Designing a minibinder for a bacterial polyketide cyclase/dehydrase

The binder in this post covers a patch of beta strands and adjoining loops on a bacterial polyketide cyclase/dehydrase. Valines, threonines, a glycine and a tyrosine offer surfaces to pack against, while aspartates, asparagines and glutamines supply charged and polar partners. All structures and effects on binding here are a computer model's judgments of the interface, not measurements.

Target sequence: MATIYRDIEIDCSLDKAWDQLRDFGNAARLFAGVLVDCQEASGERTVTFNNGYVVQEQLVSLDEEKCRLAYTVVNGDFAHHSASMQMLPSAGGVKFVWISDFLPHEATQRVEPLVEAGCQAIKRFLESL

Starting binder: SRALEEPLQKFKRREGSFQEIAIEIFEAAKRLAEETGDPAGALAEARKYIPLLLKESKRQAAQ

Computed backbone of the complex, before any changes:
């Protein structure tokens, strides 16, 4: 099954959390330790992981009212890819929700650890503000 | 650095995939960081090669 869903509670105000997430080029700060670089132009970001793996992602939707962004991987690593990140109000902070849908199903082994590590990284970054 | 340039030249010769070359560049940067004692400088140099790889990848695809 090639859908990965993760959420995590973060001790950060919604406004602060969304302000950081909505900046598509901000990924190397948000996901420090997982990503070592992010270069963004015109709604496309090129992110480099700490092992040198490079991914290009196109912003699909930025919804200010719902605090949600959606993006897709465009550099040929997937036959299909769609993902979203959203900040939802939660008691004492926010719930960060990350959903990735993709093909081939075998990519799950590669993607799942990155999503797990990414959730921990964004929590660390936002709680340090 | 010559060590970070060599993987790009391999890619131009079609002697590796984009991802293989990108990984080679960052592995070479790790070695450079150890040799120089400057991991931030080595990383900064390696990042300059990502746009060059992307440009070359587009050039090869157009052929």
């Amino acid at each position: 099954m090639a859908t990965i869903y993760r959420d995590i509670e973060i001790d950060c105000s919604l406004d602060k959390a969304w302000d950081q997430l909505r900046d598509f080029g901000n990924a190397a700060r948000l996901f420090a330790g997982v990503l070592v670089d992010c270069q963004e132009a015109s709604g496309e970001r090129t992110v480099t992981f700490n092992n040198g793996y490079v991914v290009q992602e196109q912003l699909v939707s930025l919804d200010e009212e719902k605090c949600r962004l959606a993006y897709t991987v465009v550099n040929g690593d997937f036959a299909h890819h769609s993902a979203s990140m959203q900040m939802l109000p939660s008691a004492g902070g926010v719930k960060f929700v990350w959903i990735s849908d993709f093909l081939p199903h075998e990519a799950t082994q590669r993607v799942e650890p990155l999503v797990e590590a990414g959730c921990q990284a964004i929590k660390r970054f936002l709680e340090s503000l | 650095s010559r060590a970070l340039e060599e993987p790009l030249q391999k890619f131009k010769r079609r002697e590796g995939s984009f991802q293989e070359i990108a990984i080679e560049i960052f592995e070479a940067a790790k070695r450079l960081a150890e040799e120089t004692g400057d991991p931030a400088g080595a990383l900064a140099e390696a990042r300059k090669y990502i746009p060059l790889l992307l440009k070359e990848s587009k050039r090869q695809a157009a052929q």

The starting binder meets this patch with its second and third helices. From helix 2, F18 rests on target V54, Q19 on target Y53, and F26 on target T48 and G52. From helix 3, L43 touches target V36, R47 forms a salt bridge with target D37, I50 meets target V54, and L54 lies against target T46.

Each variant is made from the running best and compared with it. Target residues are always marked as such, and all others belong to the binder.

1. What does Q19F do on helix 2? Result: predicted affinity falls, and the starting design stays. Besides lying against target Y53, glutamine hydrogen-bonds to the backbone of target V54. A phenylalanine side chain cannot make that bond, which may be why the model no longer places the binder reliably.

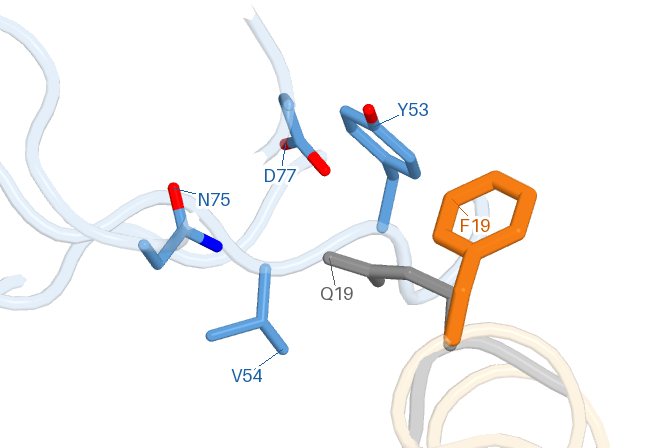
Q19F laid onto the earlier pose near target Y53 and V54, with the old side chain gray, the new one orange and target residues blue. Here and below, any dashes link polar atoms that lie close in one sampled model; some don't hold up in repeat predictions, and the text doesn't count them.

2. How does P51A, in helix 3, fare? Result: predicted affinity rises sharply, making this the running best. Proline only grazes target Q39, and alanine has no lasting contact. Elsewhere, A22 now meets target V54, I23 reaches target G52 and F26 adds target N50, while L43 leaves target V36. Proline disrupts a helix's backbone hydrogen bonds, so removing it plausibly lets the whole binder sit better.

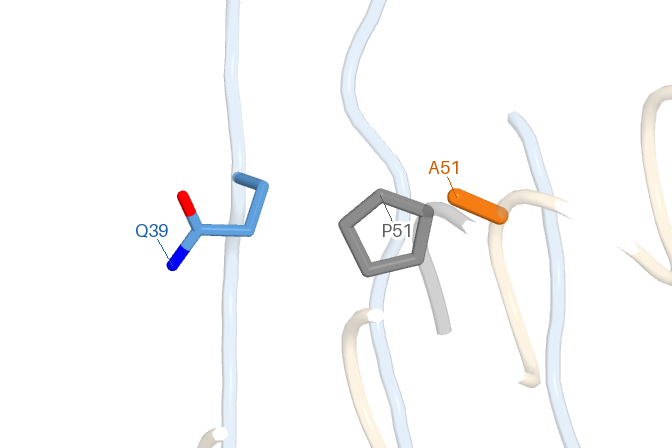
P51A beside target Q39.

3. What happens with R47A, also in helix 3? Result: it is expected to hurt badly and is dropped. Arginine pairs with negatively charged target D37 and leans on target Q39. Alanine has neither the charge nor the reach, and the binder's placement becomes uncertain, suggesting that R47 is an anchor.

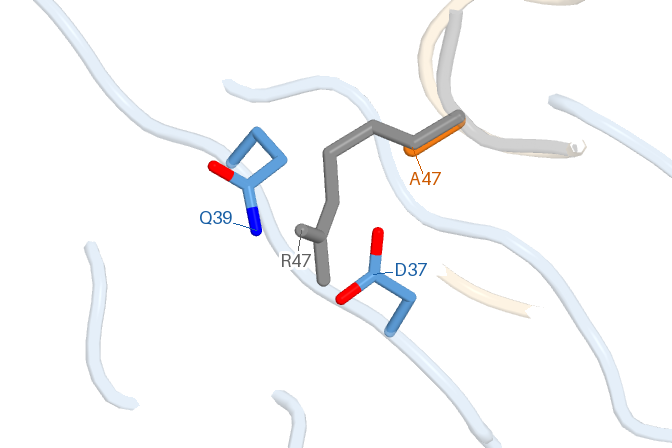
R47A overlaid on the earlier pose, with target D37 and Q39.

4. What about L43R, a turn earlier in that helix? Result: it outperforms the running best in silico and is carried forward. By this point leucine lies against target D37, whereas arginine holds no consistent contact, and F26 loses touch with target V36. A positive charge near an aspartate could be favorable, but the contacts do not explain the gain.

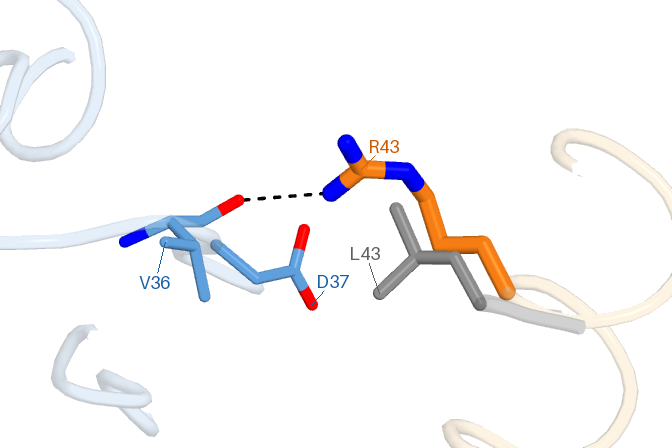
L43R near target V36 and D37.

5. How does F26V + R43N, spanning helices 2 and 3, compare? Result: predicted affinity falls steeply, so neither edit stays. The F26 ring spreads over target T48, N50, N51 and G52, while R43 has no regular partner. The variant has no dependable bound arrangement. Valine may be too small to cover that loop, though the two edits cannot be separated.

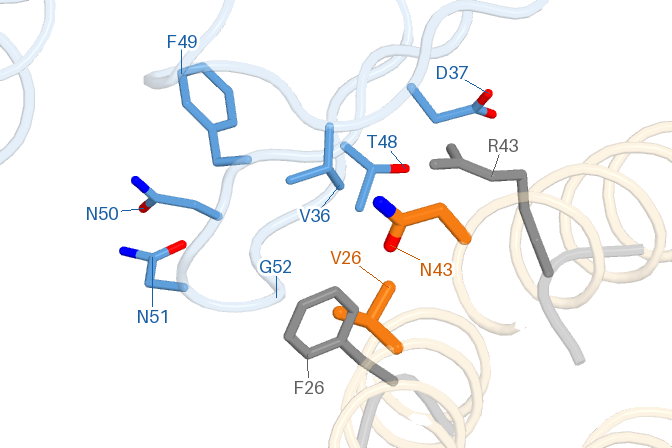
F26V + R43N, with target V36, D37 and the stretch from T48 to G52.

6. What follows from Q19R + A22G on helix 2? Result: the pair is predicted to diminish binding greatly and is set aside. It replaces both the glutamine bonded to the backbone of target V54 and the alanine resting on that residue, and the model cannot settle on a placement. Arginine may fit poorly and glycine may loosen the helix; either could be responsible.

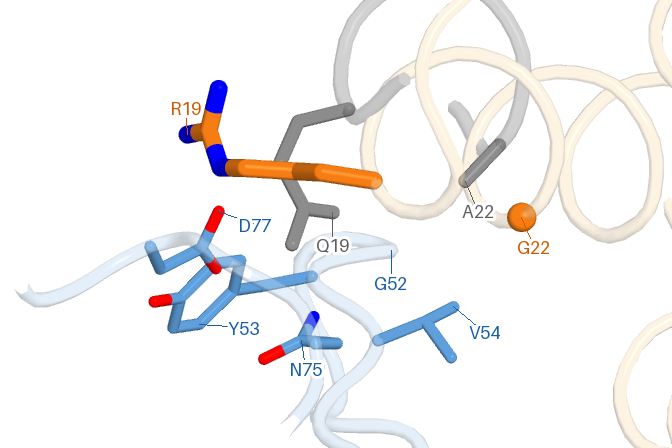
Q19R + A22G near target G52, Y53 and V54.

7. Does A22L + R47K, one edit on each contacting helix, change the prediction? Result: it underperforms by a wide margin in silico and is discarded. In the running best, A22 sits against target V54 and R47 engages target D37 and Q39. With the edits, the docking is uncertain. Leucine could crowd a tight spot, while lysine keeps the charge but lacks arginine's broad hydrogen-bonding tip.

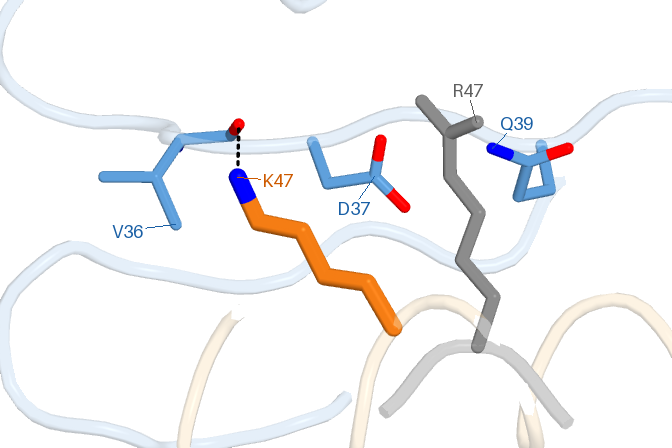
The R47K edit with target V36, D37 and Q39.

8. What is the effect of E34A on helix 2? Result: predicted affinity falls, so glutamate stays. Neither residue keeps in contact with the target, leaving the loss unexplained by the interface. An effect on the binder's own fold or charge balance is possible.

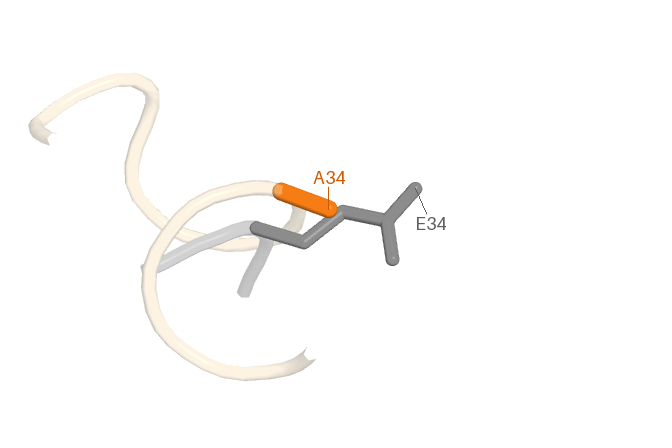
E34A, with no target residue near enough to draw.

9. How does helix 2 respond to I23V + F26S? Result: the combination is expected to hurt and is not kept. Valine preserves isoleucine's contacts with target G52 and Y53. Serine merely brushes target G52, where phenylalanine also covers target T48, N50 and N51. The lost ring is the likelier cause, although it is not tested alone.

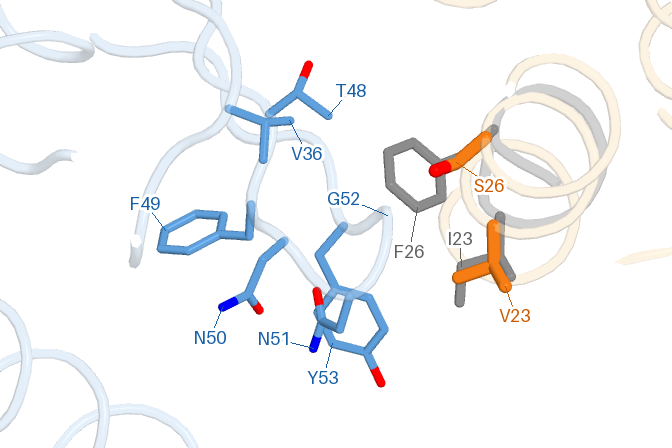
I23V + F26S facing target V36 and the stretch from T48 to Y53.

10. What does P39E do in helix 3? Result: predicted affinity is essentially unchanged, and the running best stands. Neither proline nor glutamate has a stable target partner here. Replacing a proline evidently brings no automatic benefit.

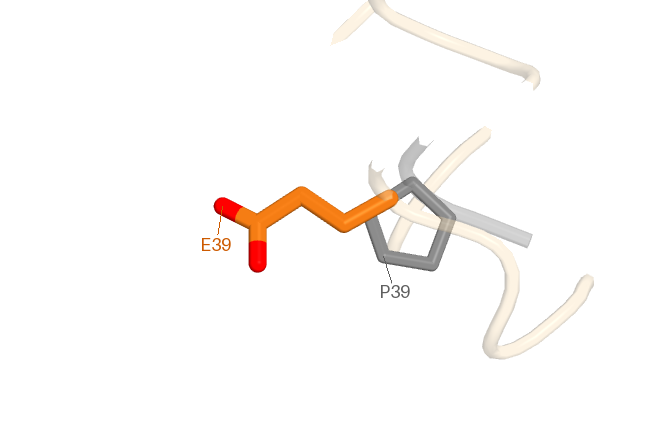
P39E, with no target residue within drawing range.

11. Where does R2E + A46Y, on helices 1 and 3, lead? Result: the pair is predicted to boost binding and becomes the running best. Alanine makes no lasting contact, but tyrosine both lies against target T48 and hydrogen-bonds to it, suiting threonine's mix of methyl and hydroxyl groups. F26 also regains target V36. Position 2 stays out of contact, so tyrosine is the more probable contributor, though no variant isolates it.

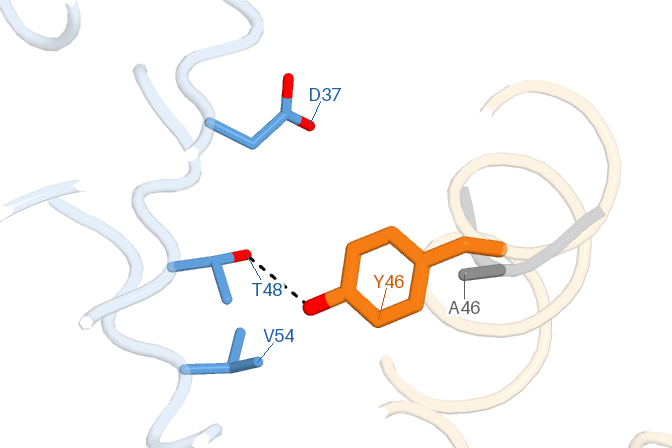
The A46Y edit with target D37, T48 and V54.

12. What comes of F18Y on helix 2? Result: it underperforms in silico, and phenylalanine is retained. Both rings rest on target V54, so the contacts give no clear reason. The added hydroxyl may give up contact with water without finding a partner in return.

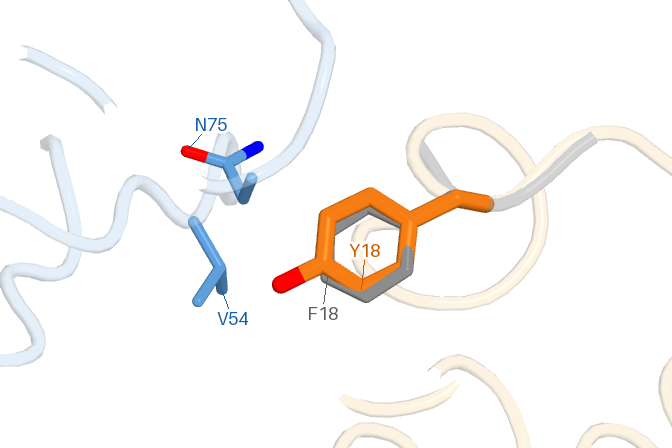
F18Y near target V54 and N75.

13. What if R43L restores the original helix 3 residue? Result: predicted affinity holds about level, and arginine remains. In the running best, R43 now hydrogen-bonds to the backbone of target V36 and forms a salt bridge with target D37, which leucine only skims. Those bonds seem to add little overall, and arginine's earlier advantage may depend on the surrounding sequence.

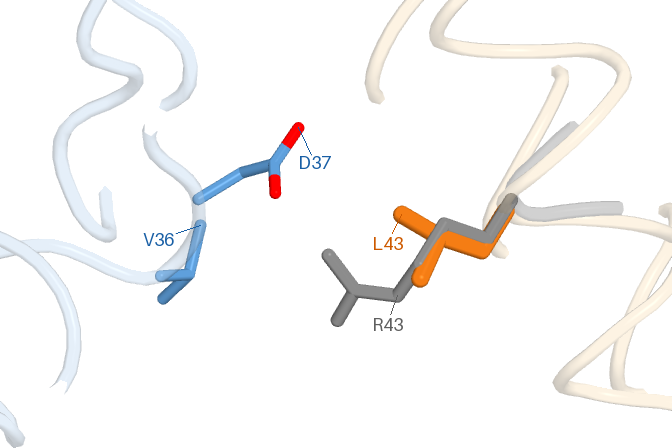
R43L beside target V36 and D37.

14. How do the neighboring helix 3 edits Y46Q + R47Y fare? Result: predicted affinity falls a long way, and both are rejected. Glutamine scarcely reaches target T48, losing tyrosine's hydrogen bond. Y47 still touches target Q39 but cannot form the salt bridge to target D37. R43 loses its own bridge to that aspartate, and F26 slips off target V36. Both edits may contribute.

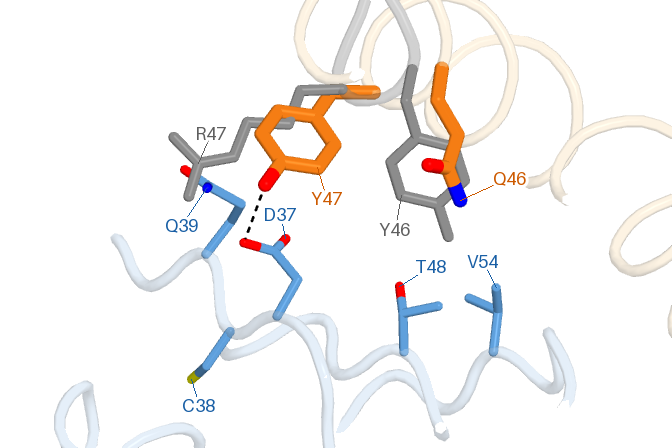
Y46Q + R47Y with target D37, Q39 and T48.

15. What about F26M + R47E, across helices 2 and 3? Result: this variant is expected to hurt severely and goes no further. Of the ring's broad footprint, methionine keeps only target G52. Glutamate puts a negative charge beside target D37, probably turning attraction into repulsion. R43 also loses its backbone bond to target V36, and Y46 its packing against target T48.

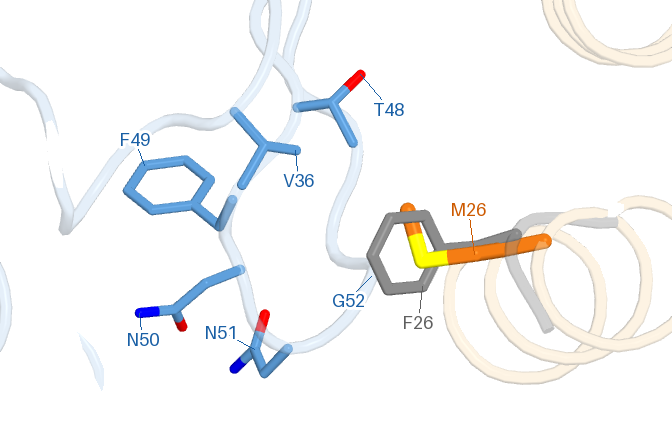
The F26M edit with target V36 and the stretch from T48 to G52.

16. What does Q19N do on helix 2? Result: it is predicted to diminish binding sharply, so glutamine stays. Q19 lies against target Y53 and hydrogen-bonds to both target D77 and the backbone of target V54. Asparagine carries the same amide on a chain one carbon shorter, yet yields no trustworthy placement. Together with the phenylalanine and arginine variants, this suggests the site needs an amide at just this reach.

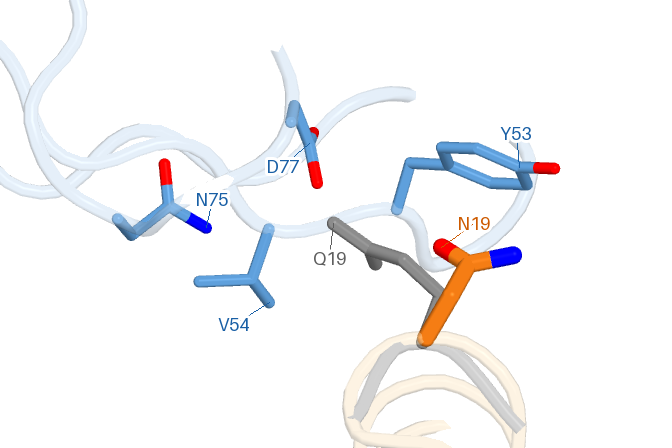
Q19N superimposed on the earlier pose, with target Y53, V54 and D77.

The best design overall carries R2E + L43R + A46Y + P51A. It far outperforms the starting binder in silico, and its interface is modelled with confidence.

Final binder: SEALEEPLQKFKRREGSFQEIAIEIFEAAKRLAEETGDPAGARAEYRKYIALLLKESKRQAAQ

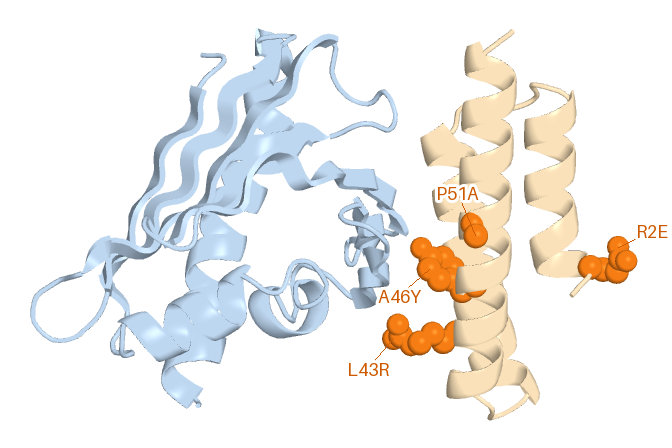
The final complex, with the target pale blue, the binder pale orange and side chains that differ from the start as orange spheres.

So what does this target want from a binder? The predictions favor precise polar anchors: glutamine at position 19, reaching the backbone of target V54 and target D77, and arginine at 47, pairing with target D37. Every variant that alters either one does worse, even with similar replacements, although lysine is tried only alongside another edit.

Around those anchors, the predictions favor aromatic rings: phenylalanine at 18 on target V54 and, judging from paired edits, phenylalanine at 26 across target N50 to G52 and tyrosine at 46 on target T48. A small A22 and the nonpolar I23, I50 and L54 complete the modelled packing, though the last two are never varied. Position 43 accepts either arginine or leucine in the final design.

The things to avoid, by these predictions, are proline at 51, a negative or neutral residue at 47, a hydroxyl on the ring at 18, and probably the loss of the ring at 26. Positions with little or no target contact deserve care too: glutamate is favored over alanine at 34, and alanine at 51 brings the largest predicted gain.